# Nanobody substitutions against the Rho-binding antiterminator

The target was the Rho-binding antiterminator of Gammaproteobacteria: MSNILRCDLHDYLEIACLYQYQTTLVLSSGEQYSGVPKTTITKNRDGVKYEVLVVDCEGGQVKEIELLRLKSMHVETPHAKFTDVSFI

The starting nanobody, numbered sequentially: QVQLVESGGGLVQAGGSLRLSCAASGRTDSIYVMGWFRQAPGKERDIVAAINFDTGRTYYADSVKGRFTISRDNAKNTVYLQMNSLKPEDTAVYYCNAVSYDESTGEVTDSWGQGTQVTVSS

A model of the two together, with the target as the first chain:
């Protein structure tokens, strides 16, 4: 099983950020967030780099979601370039 | 906290070129993405091009690929949009945008410039 996000799946996240799509994100835990992805950022934890998605969530809270925890993204914005992405 | 100033707009004949500049000031160390959007009369504001400061990746709308180039001056917090082979359909107000994220406070901010008019005559 791969522990990295595939390049084409990473591209969907970047497009969603650039177009500021309203989304529903589901994590592998079952946890769910609704909001607008804003950017990806690279972080460091004990010398190991990892990426998070910064999401401006409904209710005004900003969440950092590790990319490898994502299960799916559904795009709510009409006429988007795509509507559903599976990350597993 | 981040101020953006566009320049370089104007009137140009079809087939011509323009170079837009966007200078960022203020809390520029928190900027992760800068880009250009445009809005033509009666249309929604739409992305033209963007550059991610963390990865260096660039993105272009399909309608401008091969004609427009976004670039960054690494020594300055300035991005450029080189627009070649301009068409009347490129006529719009062009806006610079920056996405900033302060990891220590968790604050995300979209900053917008005032816009610069680009008019392409046939």
């Amino acid at each position: 099983m791969s522990n990295i996000l595939r390049c084409d799946l990473h591209d969907y996240l970047e497009i969603a950020c650039l177009y500021q799509y309203q989304t529903t994100l589901v994590l592998s835990s079952g946890e769910q967030y609704s909001g607008v992805p804003k950017t990806t950022i690279t972080k460091n934890r004990d010398g190991v780099k990892y990426e998070v998605l910064v999401v401006d969530c409904e209710g005004g809270q900003v969440k950092e979601i590790e990319l490898l925890r994502l299960k799916s993204m559904h795009v709510e914005t009409p006429h988007a370039k795509f509507t559903d992405v599976s990350f597993i | 906290q981040v101020q953006l100033v566009e320049s370089g707009g104007g009137l140009v004949q079809a087939g011509g070129s323009l170079r837009l500049s966007c200078a960022a000031s203020g809390r520029t160390d928190s900027i992760y993405v800068m880009g250009w959007f445009r809005q033509a009369p009666g249309k929604e504001r739409d992305i033209v091009a963007a550059i991610n400061f963390d990865t260096g990746r660039t993105y272009y709308a399909d309608s401008v690929k091969g004609r427009f180039t976004i670039s960054r001056d690494n020594a300055k917090n300035t991005v450029y949009l080189q627009m070649n082979s301009l068409k009347p359909e490129d006529t719009a107000v062009y806006y610079c945008n920056a996405v900033s994220y302060d990891e220590s406070t968790g604050e995300v901010t979209d900053s917008w410039g005032q816009g610069t008019q680009v008019t392409v005559s046939s």

All structures and binding effects described here were computed rather than measured.

## 1. R57K

The predicted effect of R57K was affinity-neutral, and arginine stayed. In the binder's CDR2, R57 had formed a salt bridge with target E14, while lysine reached both D11 and E14. Either positive side chain apparently suited this acidic stretch of helix.

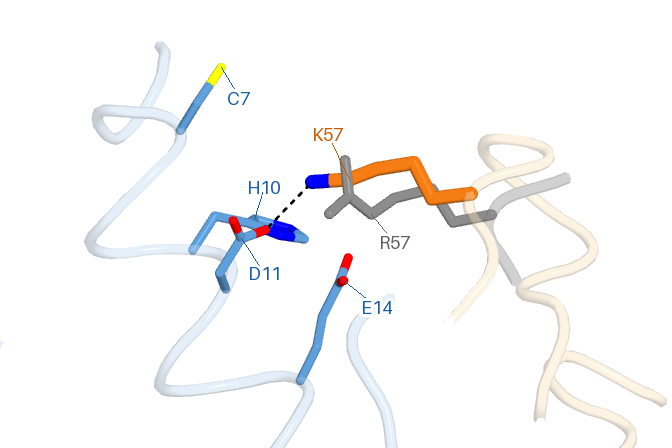
R57K near target H10, D11 and E14, with the old side chain gray, the new one orange and target residues blue. Dashes in these pictures mark polar contacts in a single prediction; the text follows the consensus of the predictions, so the two can differ.

## 2. V33T

As a result of V33T, predicted affinity rose, and this candidate became the best design so far. The CDR1 valine had only grazed target L18 and T39. Threonine is similar in size but carries a hydroxyl, which hydrogen-bonded to T39 and probably helped seat the binder on that strand. Binder N52 also gained a hydrogen bond to the target's T40 backbone, and binder V99 packed against T39.

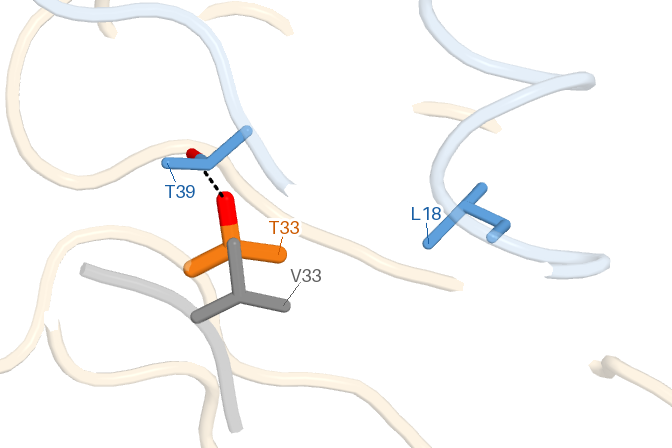
V33T with target L18 and T39.

## 3. Y32W, R57L and Y59I

Carrying Y32W, R57L and Y59I, the nanobody was predicted to bind more weakly than the best design so far, and was set aside. Tryptophan in CDR1 kept the packing on target T39 and I41. In CDR2, leucine replaced the arginine's polar links to target H10, D11 and E14 with packing on E14 and L18, while position 59 moved from target I15 and L18 to L18 and Y19.

The pose shifted, bringing a salt bridge from binder D62 to target K81 but breaking binder T33's hydrogen bond. The polar losses may have outweighed the gains, though no single substitution could be blamed.

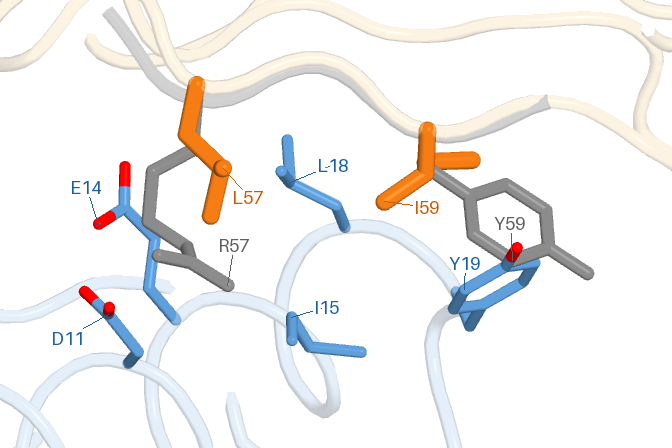
R57L and Y59I near target D11, E14, I15, L18 and Y19, with the old binder laid onto the new pose.

## 4. D54Y

Consider D54Y. It hurt predicted binding badly and was discarded. The CDR2 aspartate had packed against target I41 and T42 and hydrogen-bonded to the T42 backbone, whereas tyrosine found no stable contact. Binder R57, V99 and E103 each lost an interaction too. The ring was probably too bulky to sit where a short side chain had reached the backbone.

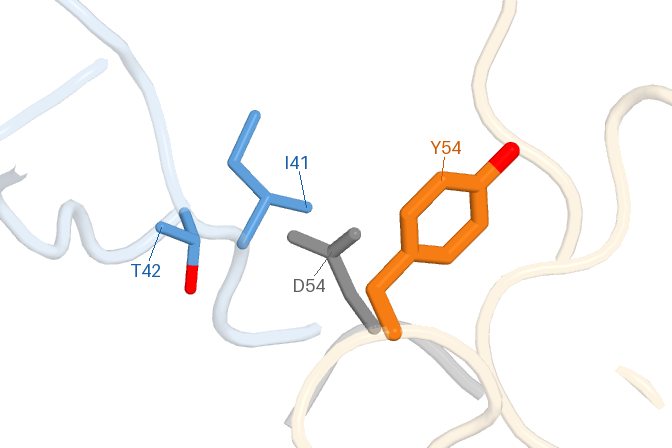
D54Y beside target I41 and T42.

## 5. R57E, Y59L and G106A

Next came R57E, Y59L and G106A. Computed affinity worsened sharply, and none was kept. Glutamate still hydrogen-bonded to target H10, but it gave up the salt bridges and put a negative charge near D11. L59 lay against target D11, E14 and I15, no longer L18, and position 106 in CDR3 still only brushed target V62. Charge repulsion was a plausible cause, although it was not isolated.

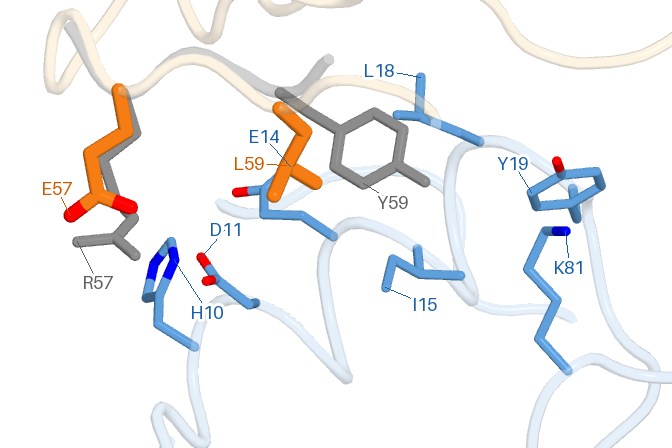
R57E and Y59L among target H10, D11, E14, I15, L18, Y19 and K81.

## 6. T33V and V99D

Together, T33V and V99D were predicted to be affinity-neutral, so the best design so far stood. The binder adopted a different pose, however. V33 rested on target Y19, with the hydrogen bond to T39 gone. Position 99 in CDR3 left target K38 and T39 to pack on Y19 and form a salt bridge with K81. The tie therefore said little about either residue in the earlier pose.

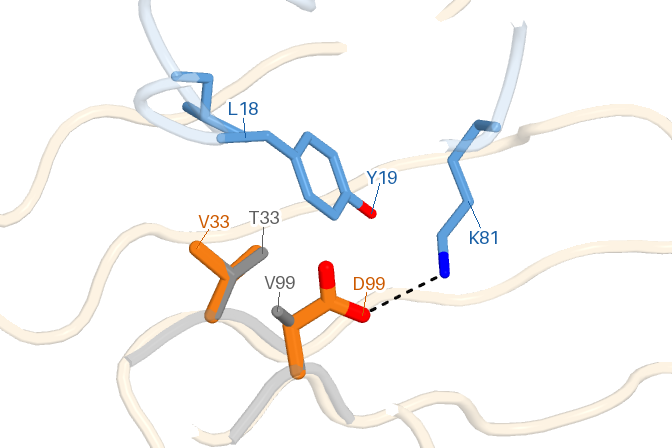
V99D and T33V near target L18, Y19 and K81, with the old binder laid onto the new pose.

## 7. T33A and G106N

With T33A and G106N, much of the predicted affinity was lost, and both were dropped. Alanine, lacking a hydroxyl, hardly reached target T39. N106 gained packing and a backbone hydrogen bond at target V62, but binder R57 loosened from H10 and E14, and binder E103 left I41. This fitted a useful role for T33, though replacing a flexible glycine could also have strained CDR3.

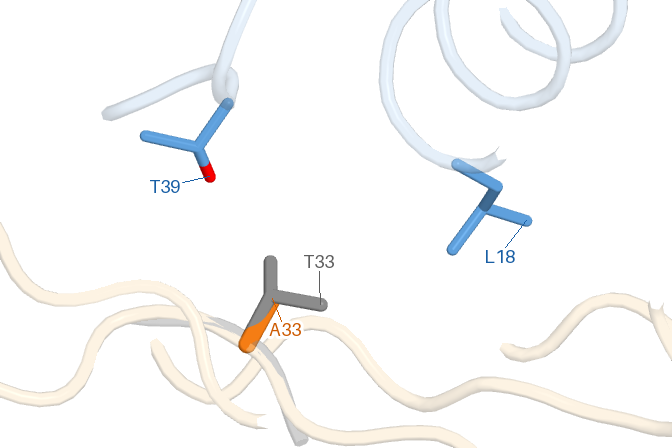
T33A with target L18 and T39.

## 8. S30I, Y32K and D110N

Bearing S30I, Y32K and D110N, the nanobody was predicted to be a stronger binder, and all three were carried forward. Position 30 in CDR1 made no lasting target contact before or after. K32 packed on target T39 and I41 as tyrosine had, presumably through its hydrocarbon stem. In CDR3, N110 gave up the aspartate's hydrogen bond to target Q20 and salt bridge with K38, and binder R57 lost its bridge to E14. The contacts did not explain the improvement.

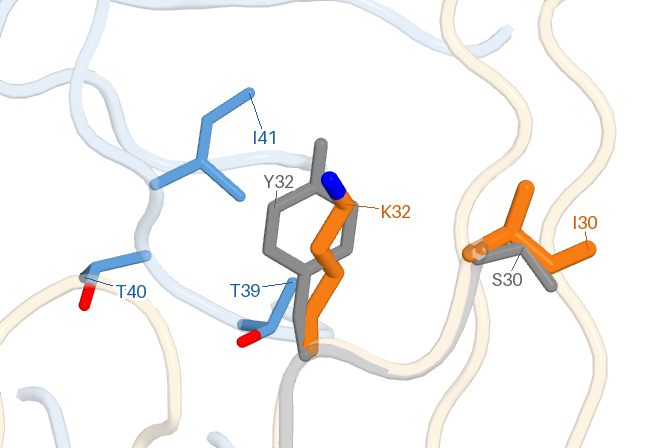
Y32K and S30I near target T39, T40 and I41.

## 9. D54N

Now take D54N. It weakened predicted binding and was not retained. Asparagine still packed on target I41 but lost the hydrogen bond to the T42 backbone, and binder E103 lost its salt bridge with target K43. With size nearly unchanged, the amide was probably a poorer partner for that backbone than the carboxylate.

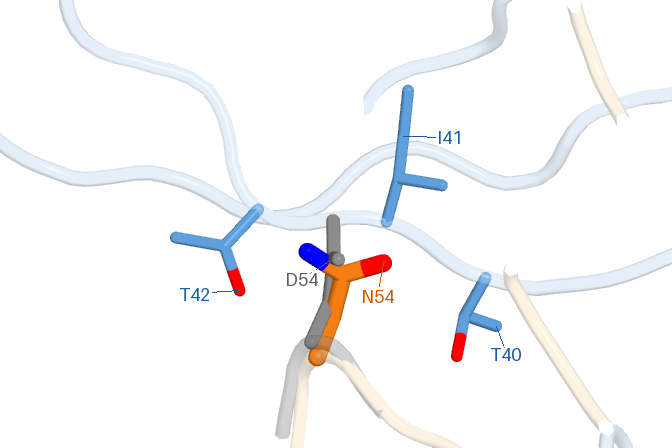
D54N beside target T40, I41 and T42.

## 10. Y101N

The following candidate carried Y101N. Modelled affinity fell steeply, so tyrosine stayed. From CDR3, its ring had covered target I41, V54, V62 and E64 and its hydroxyl had hydrogen-bonded to E64. With asparagine, no reliable pose emerged. A small polar side chain presumably could not cover this largely hydrophobic patch.

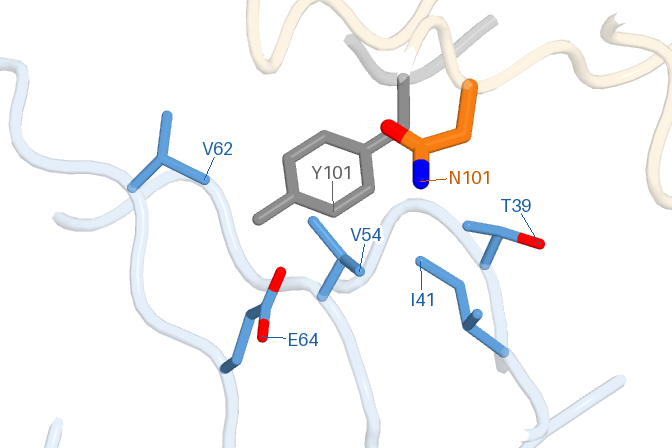
Y101N with target T39, I41, V54, V62 and E64.

## 11. A50K, D54N and Y101F

The combination of A50K, D54N and Y101F was predicted to be strongly affinity-reducing and was rejected. The binder could not be placed with confidence. Lysine put a long, charged side chain where CDR2's A50 had met target L18, D54N had already been unfavorable alone, and phenylalanine lacked the hydroxyl that bonded to target E64. The value of that hydroxyl by itself remained unknown.

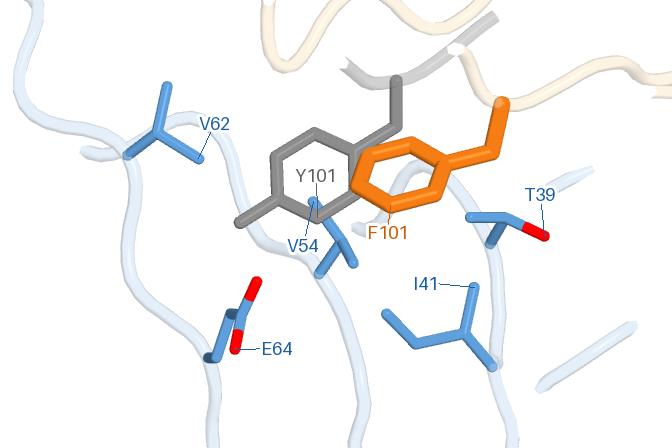
Y101F with target T39, I41, V54, V62 and E64.

## 12. M34V and D54S

Following M34V and D54S, predicted affinity increased, giving a new best design so far. Position 34 in CDR1 had no persistent target contact as either residue. Serine preserved both the packing on target I41 and the hydrogen bond to the T42 backbone.

Binder T55 now packed on I41 as well. In the framework, F37 met target L18 and I47 made a backbone hydrogen bond with target Y19, although the salt bridge from binder E103 to K43 was lost. The smaller serine may have allowed a closer fit, but M34V could have contributed indirectly.

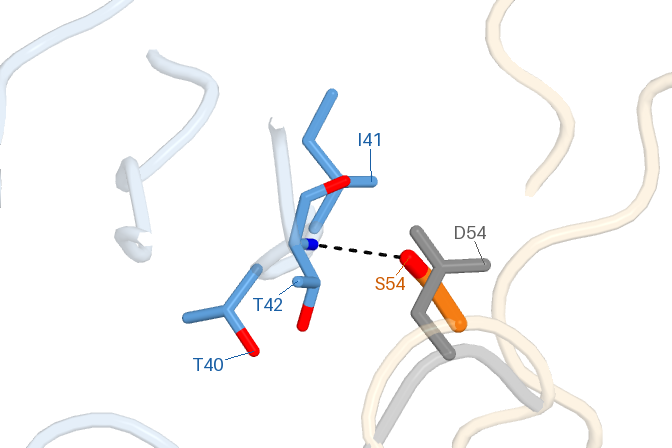
D54S beside target T40, I41 and T42.

## 13. K32L and R57L

Carrying K32L and R57L, the candidate was expected to bind less well and went no further. L32 retained the packing on target T39 and I41. R57 had by now been hydrogen-bonding to target H10 and pairing with E51, whereas leucine only skimmed H10. Binder T55 and E103 both came off I41, though E103 regained K43. Losing the arginine's polar contacts seemed the likelier cause.

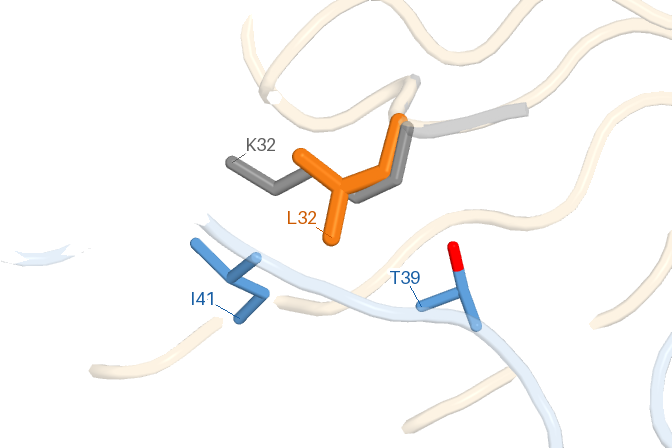
K32L with target T39 and I41.

## 14. Y101T

Turn to Y101T. It severely impaired predicted binding and was discarded. The tyrosine had lain across target I41, V54 and E64, and threonine yielded no trustworthy pose. It offered a hydroxyl, but presumably had neither the reach to bond with E64 nor the surface to replace the ring.

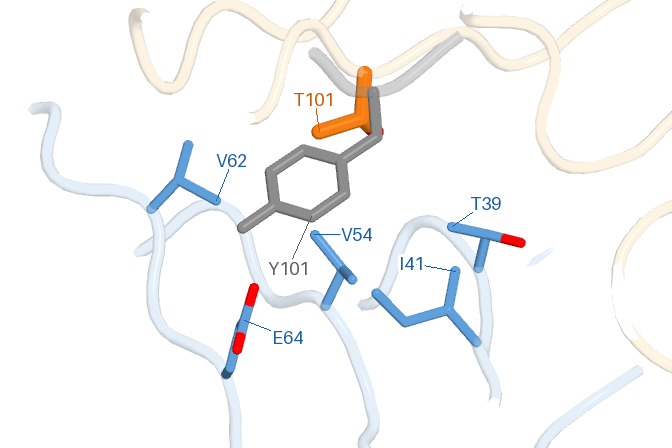
Y101T near target T39, I41, V54, V62 and E64, with the variant laid onto the earlier design's pose.

## 15. K32H and S54D

Then came K32H and S54D. Computed affinity declined, and neither was adopted. Both positions kept their contacts, H32 with target T39 and I41, and D54 with I41 and the T42 backbone. Binder T55 lost its packing on I41 while binder E103 regained target K43, reversing two changes seen when serine arrived. That hinted at a preference for serine, though histidine may have shared the blame.

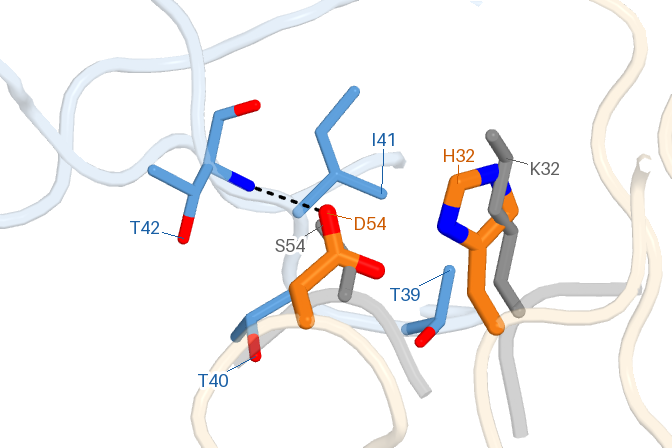
S54D and K32H along target T39, T40, I41 and T42.

## 16. E103D and N110Q

In the prediction, E103D with N110Q was affinity-neutral, leaving the best design so far unchanged. Shortening position 103 in CDR3 removed its packing on target I41 but eased a close approach to the like-charged E64. The longer Q110 packed against and hydrogen-bonded to target Q20, which asparagine had scarcely touched. These effects may have cancelled, or each may have mattered little.

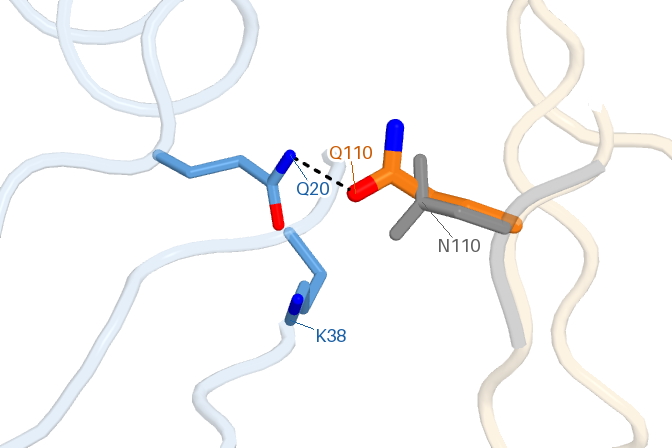
N110Q with target Q20 and K38.

## 17. A50P and R57I

As a result of A50P and R57I, predicted affinity dropped greatly, and both were rejected. Proline still packed on target L18, though it may have strained the binder's backbone. Isoleucine touched target H10 but lost the hydrogen bond to it and the salt bridge with E51. The two effects could not be separated.

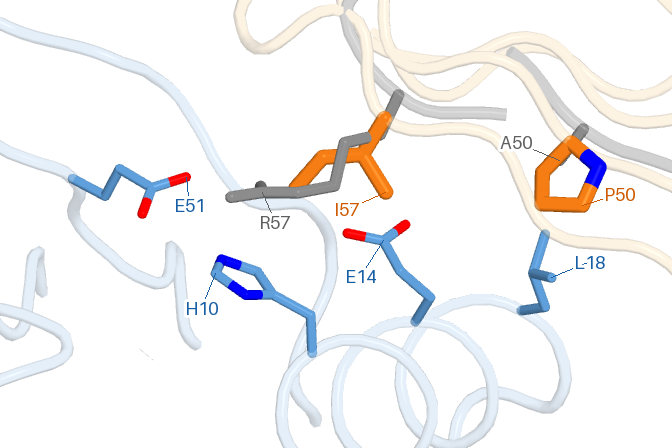
R57I and A50P among target H10, E14, L18 and E51.

## What the predictions favor against this target

The best design overall was candidate 12, carrying S30I, Y32K, V33T, M34V, D54S and D110N. It had a confidently modelled interface and was predicted to bind far better than the starting nanobody.

Its sequence: QVQLVESGGGLVQAGGSLRLSCAASGRTDIIKTVGWFRQAPGKERDIVAAINFSTGRTYYADSVKGRFTISRDNAKNTVYLQMNSLKPEDTAVYYCNAVSYDESTGEVTNSWGQGTQVTVSS

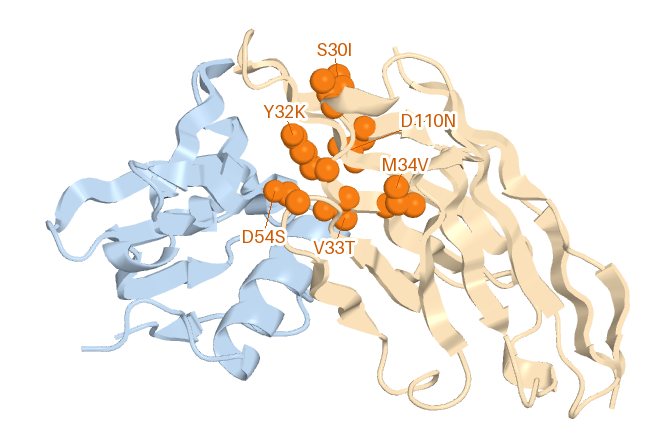
The final complex, with the target pale blue, the binder pale orange and side chains that differ from the start as orange spheres.

Along the target's strands, the predictions favor a large ring at binder position 101, where tyrosine covered I41 and V54 and bonded to E64. They favor threonine at 33 to hydrogen-bond with T39, and a short side chain at 54 that bonds to the T42 backbone, with serine in the best design. Binder N52 added hydrogen bonds to T40, while K32, T55, V99 and V108 supplied packing around this surface.

On the helical side, target L18 was covered by binder F37, I47, A50 and Y59, and target Y19 hydrogen-bonded to binder D46 and I47. Position 57 appears to want a long, positive side chain near target H10 and the acidic D11, E14 and E51.

The predictions argue against small residues at 101 and against tyrosine or asparagine at 54. Hydrophobic or acidic residues at 57, and lysine or proline at 50, also look unfavorable, though they appeared only in combinations. Salt bridges alone were a poor guide, since the binder's bridges to target K38 and K43 both disappeared in steps that raised predicted affinity.